# Mutating a minibinder against a four-helix bundle copper-binding protein

The target, a four-helix bundle copper-binding protein from Bacteroidota: MVNEKYKSCIDACNACIVSCKSCQKMCTQMDAKKMARCIQLCKECVSICRASSQLMTLDSESATAICKECAIICTKCAEECNKHDMADCKKCATACLKTAMLCNEM

The starting minibinder, 94 residues long: NKKKEIRKLYNNIDFAEKYIKKFAKNNKEGLEVAVEMLKKWAKKGLFKPELLKIAKIVEKFIKEPPSKEAEKEFLKEFKKAVKEAKKEIKKELN

In silico complex, binder last:
Amino acid sequence: MVNEKYKSCIDACNACIVSCKSCQKMCTQMDAKKMARCIQLCKECVSICRASSQLMTLDSESATAICKECAIICTKCAEECNKHDMADCKKCATACLKTAMLCNEM
Amino acid sequence: NKKKEIRKLYNNIDFAEKYIKKFAKNNKEGLEVAVEMLKKWAKKGLFKPELLKIAKIVEKFIKEPPSKEAEKEFLKEFKKAVKEAKKEIKKELN
Repeated sequence: MVNEKYKSCIDACNACIVSCKSCQKMCTQMDAKKMARCIQLCKECVSICRASSQLMTLDSESATAICKECAIICTKCAEECNKHDMADCKKCATACLKTAMLCNEM
Repeated sequence: NKKKEIRKLYNNIDFAEKYIKKFAKNNKEGLEVAVEMLKKWAKKGLFKPELLKIAKIVEKFIKEPPSKEAEKEFLKEFKKAVKEAKKEIKKELN
């Protein structure tokens, strides 16, 4: 049973993973070299969100600490993705913002 | 610890301020997320009038037609409301 205090943050992390994967694919299809920073940050965001979601699901004593790192990475990802007018980038920026805000609450 | 919660709220408002400013020009969907978070924080009871005032200013801007004039007025009102909220919060931290 998932600790209720983590439920919103887990959901946000899982949604953020989906959005970042979509954004990464779009950026690669457009111009992987030009969009390299966006692609890199999306990969990092997927990795930290997955680890954060897993540790929160386990009710780990490390969940709060990993959420602080998740907020930092999602913040950078949201800033980078918001520079680009593509719909997938705007949706990813929004998802990363929500995740970062929820992780900062932890 | 009440001061820990108040410090956490100050940091959350500071974080939201930075992202609302960055998203105002071109990502109103992101502003809707920020409004949801401000209202969630207000429901916790600490600094509720200040947080709801900020949320209302952002909601008004989201509903306006896009223009440089609307953005400029929004940022002016938003910065003032955030400054006032942070001032009230700092009083409780001392």

The site is a mostly helical face of the target. Hydrophobic Leu97, Met101 and Leu102 lie among polar and charged residues, including Glu79, Asn82, Lys90, Thr94, Lys98 and Glu105. The binder meets this face with its first two helices and the loop between them.

All complexes here are computer models, and all binding outcomes are predictions drawn from them, not measurements. Each variant is made from the current lead and compared with it.

## A34I

Binder Ala34, in helix 2, only grazes target Met101. What does isoleucine do here?

The variant is predicted to bind far more tightly and becomes the current lead. Ile34 rests against target Leu97 and Met101, probably filling hydrophobic space that a methyl group leaves empty. Binder Asn12 also gains hydrogen bonds to target Asn104 and the Met101 backbone.

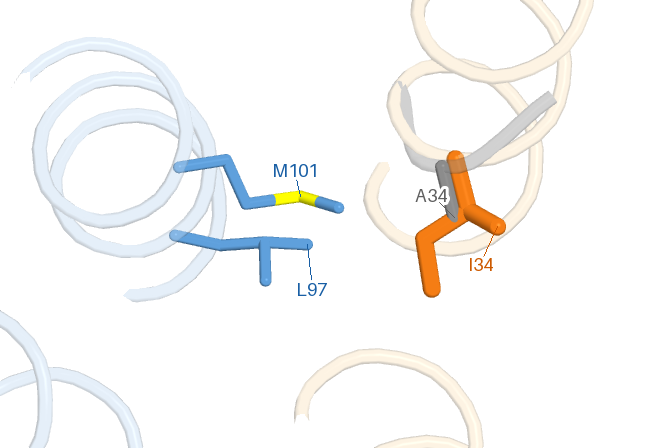
A34I beside target Leu97 and Met101, with the old side chain gray, the new one orange and target residues blue. Dashes in these pictures mark polar contacts in a single prediction; only those that persist from model to model count as bonds in the text.

## W41F

Binder Trp41, in helix 2, lies against target Met101 and hydrogen-bonds to Glu105. How does phenylalanine compare?

The modelled interaction gets weaker, so tryptophan stays. Phe41 touches target Glu105 but cannot donate a hydrogen bond, and it misses Met101. Tryptophan seems to suit this spot because it combines a broad ring with an NH group.

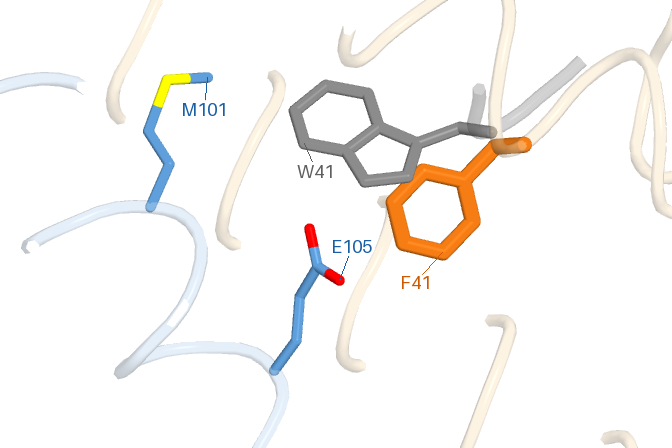
W41F with target Met101 and Glu105.

## Y19Q

In the current lead, Tyr19 of helix 1 hydrogen-bonds to target Asn82 and leans on Leu97. What follows when it becomes glutamine?

This variant is a better predicted binder and takes over as the current lead. Gln19 keeps the contact with target Leu97 and hydrogen-bonds to Glu79, while binder Phe23 settles onto target Ala93 and Leu97. The slimmer side chain may let its neighbour fit more closely.

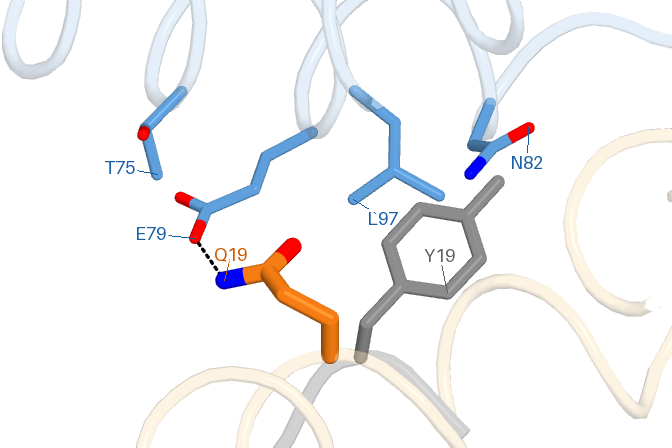
Y19Q among target Thr75, Glu79, Asn82 and Leu97.

## F23H

Binder Phe23, in helix 1, now covers target Asn82, Ala93 and Leu97. How does a histidine ring fare?

It is predicted to be harmful and is not kept. His23 still meets target Asn82 and Leu97 but loses Ala93, and binder Asn27 lets go of target Lys90. A smaller, more polar ring probably matches this largely hydrophobic patch less well.

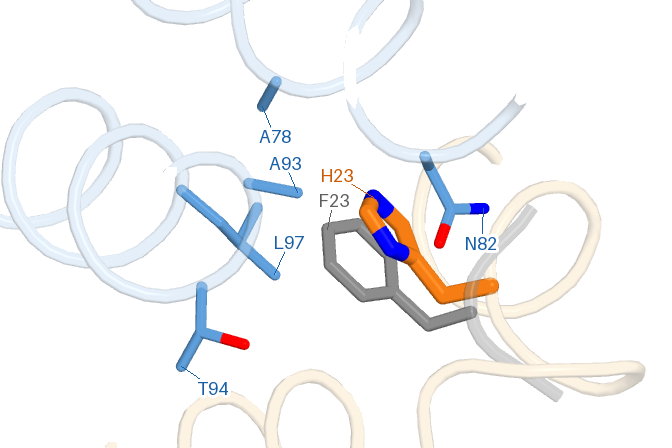
F23H near target Asn82, Ala93 and Leu97.

## K22E

Binder Lys22, in helix 1, forms a salt bridge with target Glu79, and its backbone hydrogen-bonds to Asn82. What does reversing its charge do?

Predicted binding is about the same, and the current lead stands. Glu22 merely brushes target Asn82, while binder Asn12 gains bonds to target Met101 and Asn104. Either the salt bridge contributes little, as is common near solvent, or those gains offset it.

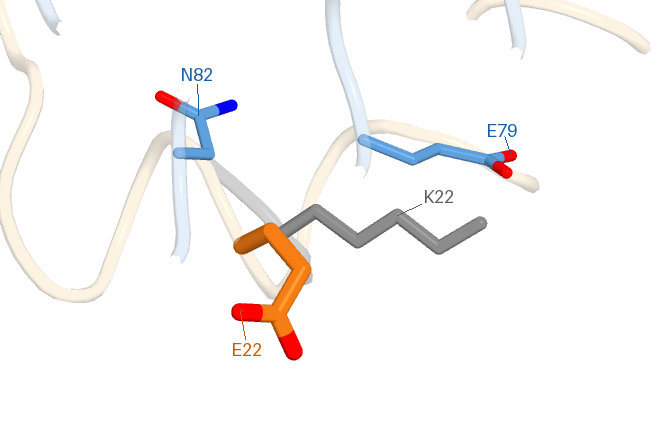
K22E with target Glu79 and Asn82.

## N27R

From the binder's loop, Asn27 hydrogen-bonds to target Asn82, Thr94 and the backbone of Lys90. What happens with arginine?

The variant is expected to be a weaker binder and is set aside. Arg27 finds no lasting contact with the target. A short amide can both donate and accept hydrogen bonds, an arrangement that the long, charged side chain apparently cannot reproduce.

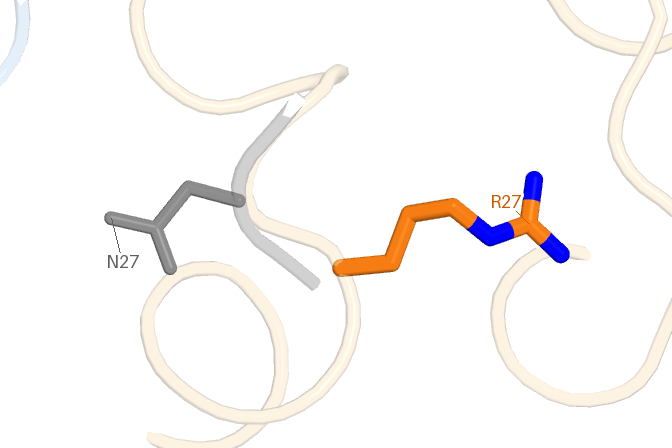
N27R, with the old binder superimposed on the new pose.

## N26H

Binder Asn26, also in the loop, hydrogen-bonds to target Asp85 and meets Lys90 through packing and a backbone hydrogen bond. What is the effect of histidine?

The mutation is predicted to be harmless, but it offers no gain and is not adopted. His26 retains only the backbone bond to target Lys90, which suggests that the asparagine side chain is dispensable.

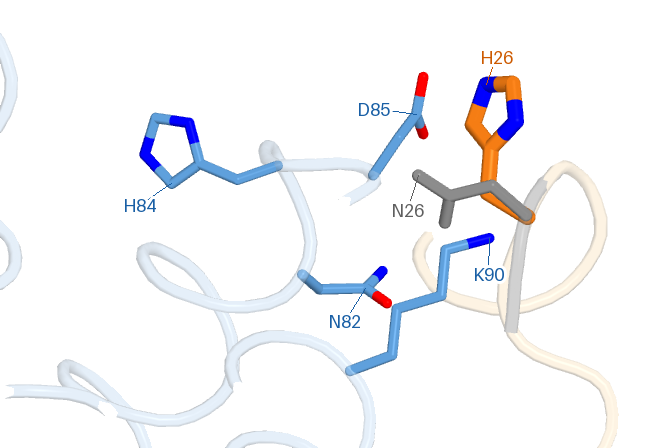
N26H near target Asn82, His84, Asp85 and Lys90.

## E36D

Binder Glu36, in helix 2, forms a salt bridge with target Lys98. What comes of shortening it to aspartate?

The modelled interaction holds about level, and Glu36 remains. Asp36 makes no steady target contact, so this salt bridge appears to add little.

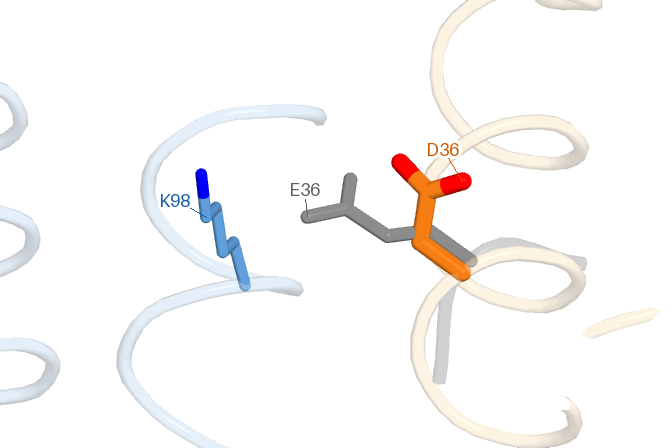
E36D with target Lys98.

## Q19R

Binder Gln19 hydrogen-bonds to target Glu79 and touches Leu97. How does arginine perform in its place?

It is predicted to bind about as tightly, leaving the current lead unchanged. Arg19 forms a salt bridge with target Glu79 and lies along Thr75 and Leu97. It seems to do the same two jobs as glutamine, with no net benefit from the charge.

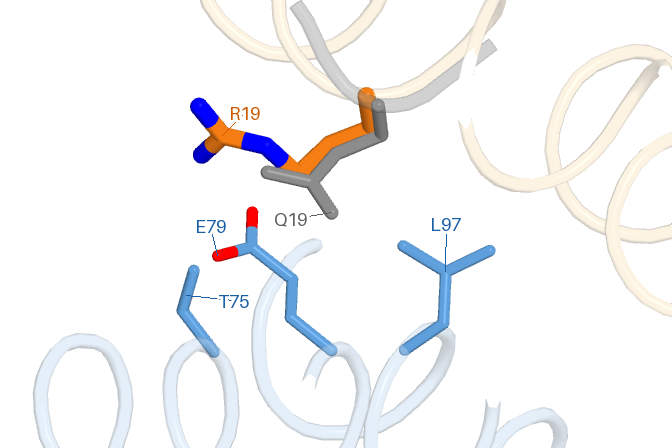
Q19R with target Thr75, Glu79 and Leu97.

## Q19K

What if binder Gln19, spanning target Glu79 and Leu97, becomes lysine?

The result is a poorer predicted binder, so glutamine is retained. Lys19 forms a salt bridge with target Glu79 but leaves Leu97, and binder Lys22 loses its own bridge. Since glutamine and arginine both reach target Leu97, the missing packing is a likelier cause than positive charge itself.

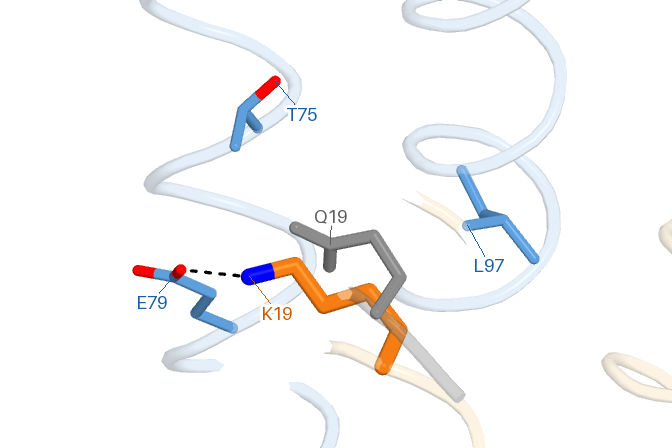
Q19K with target Thr75, Glu79 and Leu97.

## K22Y

Binder Lys22 pairs with target Glu79 and bonds to Asn82 through its backbone. What does tyrosine change?

Expected binding stays much the same, and the mutation is not carried forward. Tyr22 rests on target Glu79 and Asn82 and keeps the backbone bond. As with K22E, the salt bridge goes and binder Asn12 gains hydrogen bonds, so a positive charge seems optional here.

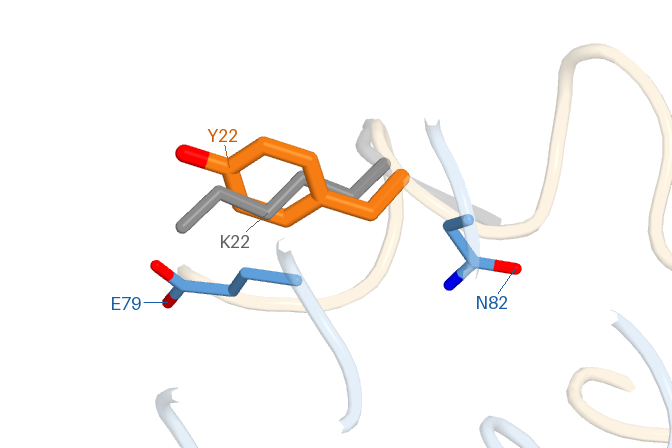
K22Y beside target Glu79 and Asn82.

## E50D

Binder Glu50, in helix 3, has no persistent contact with the target. How does the aspartate variant compare?

Predicted affinity is essentially unchanged, and the current lead stays. Asp50 does not engage the target either, which probably explains why its length makes no difference.

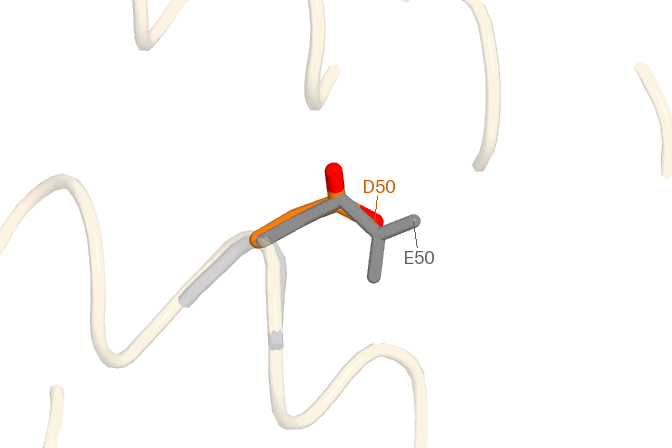
E50D on the binder.

## W41K

Binder Trp41 contacts both target Met101 and Glu105. What happens when lysine replaces it?

This variant is predicted to bind more weakly and is dropped. Lys41 forms a salt bridge with target Glu105 but does not cover Met101. Binder Lys40 loses its bridge to that glutamate, and binder Met37 parts from target Leu102. As with phenylalanine, contact with Glu105 alone appears insufficient.

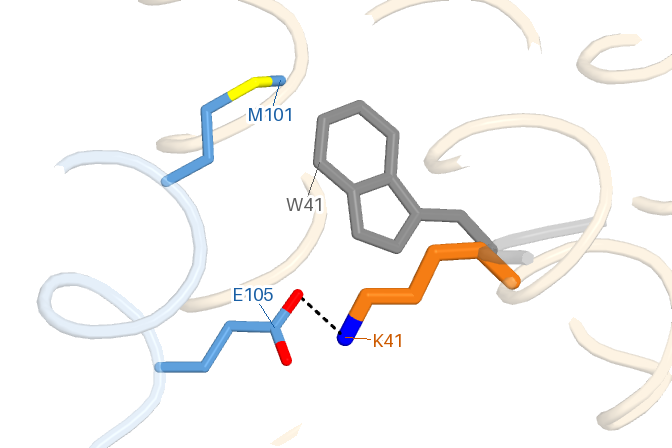
W41K with target Met101 and Glu105.

## V33N

Binder Val33, in helix 2, sits against target Leu97 and Lys98. What does the similarly sized asparagine do?

The modelled interaction gets far weaker, and valine stays. Asn33 touches target Lys98 but not Leu97, and binder Glu36 loses its salt bridge. E36D gives up that bridge at no evident cost, so the likelier problem is a polar amide where hydrophobic surfaces meet.

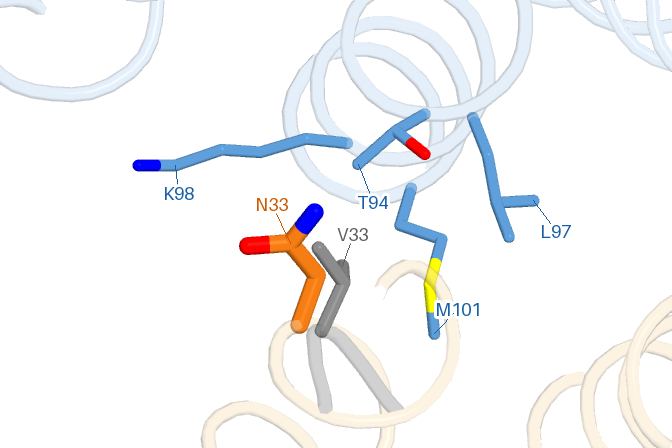
V33N among target Thr94, Leu97, Lys98 and Met101.

## E69K

Binder Glu69, in helix 4, makes no regular contact with the target. What follows from switching it to lysine?

The switch is predicted to be neutral and is not kept. Lys69 also stays clear of the target and the interface contacts are unaltered, suggesting that charge here matters little.

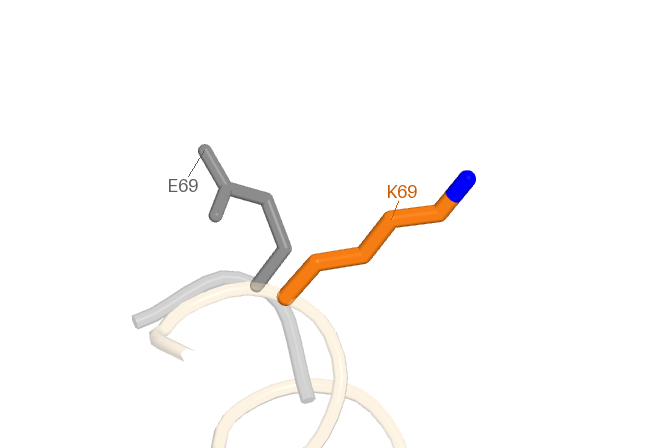
E69K on the binder.

## N26R

Binder Asn26 links the loop to target Asp85 and Lys90. How does arginine fare at this position?

The variant is expected to bind about equally well, so Asn26 remains. Arg26 forms a salt bridge with target Asp85 and bonds to the backbones of Asn82 and Lys83. Losses elsewhere may cancel these gains: binder Asn27 no longer bonds to target Asn82, and binder Val33 leaves target Leu97.

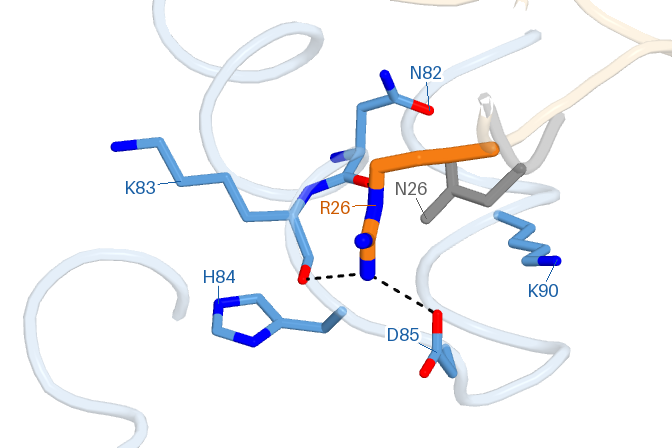
N26R near target Asn82, Lys83, Asp85 and Lys90.

## K40R

Binder Lys40, in helix 2, forms a salt bridge with target Glu105. What comes of exchanging it for arginine?

The mutation is predicted to be helpful, and this variant becomes the current lead. Arg40 preserves the bridge, packs against target Leu102 and Glu105, and hydrogen-bonds to target Ser8. Its longer reach and broad guanidinium group probably allow these additions at the same charge.

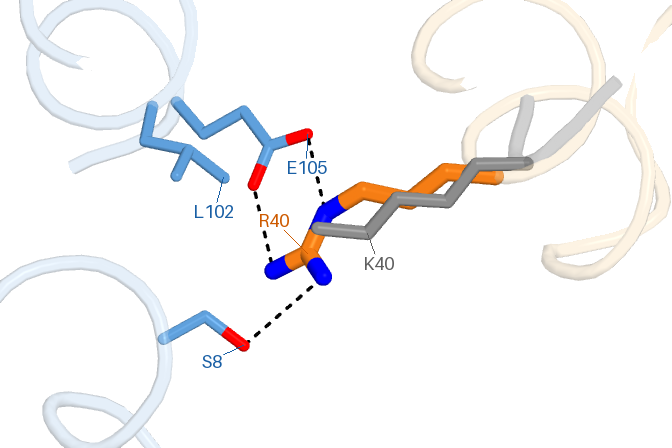
K40R with target Ser8, Leu102 and Glu105.

## F23E

Binder Phe23 lies over target Asn82, Ala93 and Leu97. What is the effect of glutamate there?

It makes a poorer predicted binder, and phenylalanine is kept. Glu23 touches only target Asn82, and binder Val33 also slips off target Leu97. Together with F23H, this suggests that the patch prefers a hydrophobic partner.

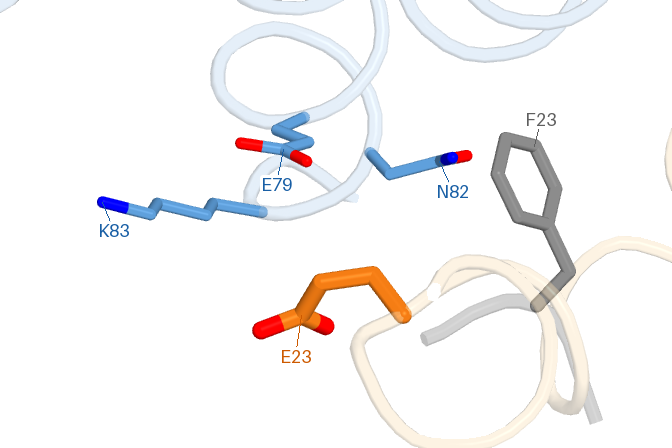
F23E near target Glu79, Asn82 and Lys83, with the old binder superimposed on the new pose.

## The final design

The best design carries A34I, Y19Q and K40R: NKKKEIRKLYNNIDFAEKQIKKFAKNNKEGLEVIVEMLKRWAKKGLFKPELLKIAKIVEKFIKEPPSKEAEKEFLKEFKKAVKEAKKEIKKELN

It is predicted to bind far more tightly than the starting design, and its interface is modelled with confidence.

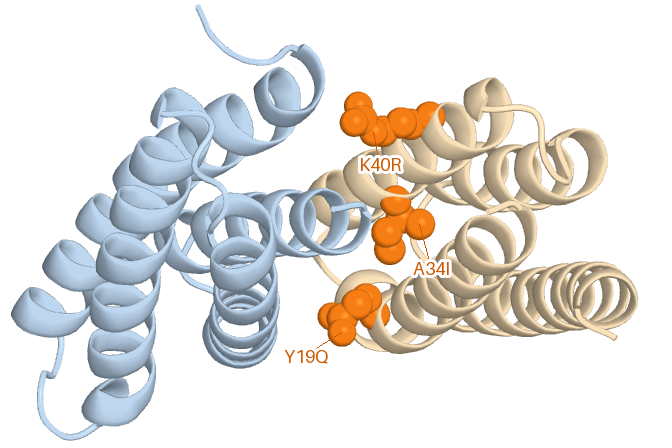
The final complex, with the target pale blue, the binder pale orange and the mutated side chains as orange spheres.

## What this target wants from a binder

Above all, the predictions favor hydrophobic cover for target Leu97 and Met101. Binder positions 33 and 34 give the largest effects, with valine and isoleucine preferred. Phe23 and Met37 extend that cover to target Ala93 and Leu102, although Met37 is untested by mutation.

Around this core, the models favor side chains that do more than one job. Binder position 19 suits glutamine or arginine, each engaging target Glu79 while touching Leu97. Binder Arg40 and Trp41 both combine a polar bond to target Glu105 with hydrophobic packing, and binder Asn27 ties the loop to target Asn82, Lys90 and Thr94.

The predictions argue against polar residues at binder positions 23 and 33, arginine at 27, lysine at 19, and phenylalanine or lysine at 41. Positions 22, 26, 36, 50 and 69 tolerate the mutations tried. A new salt bridge is no guarantee of tighter predicted binding, especially when it comes at the expense of packing on target Leu97 or Met101.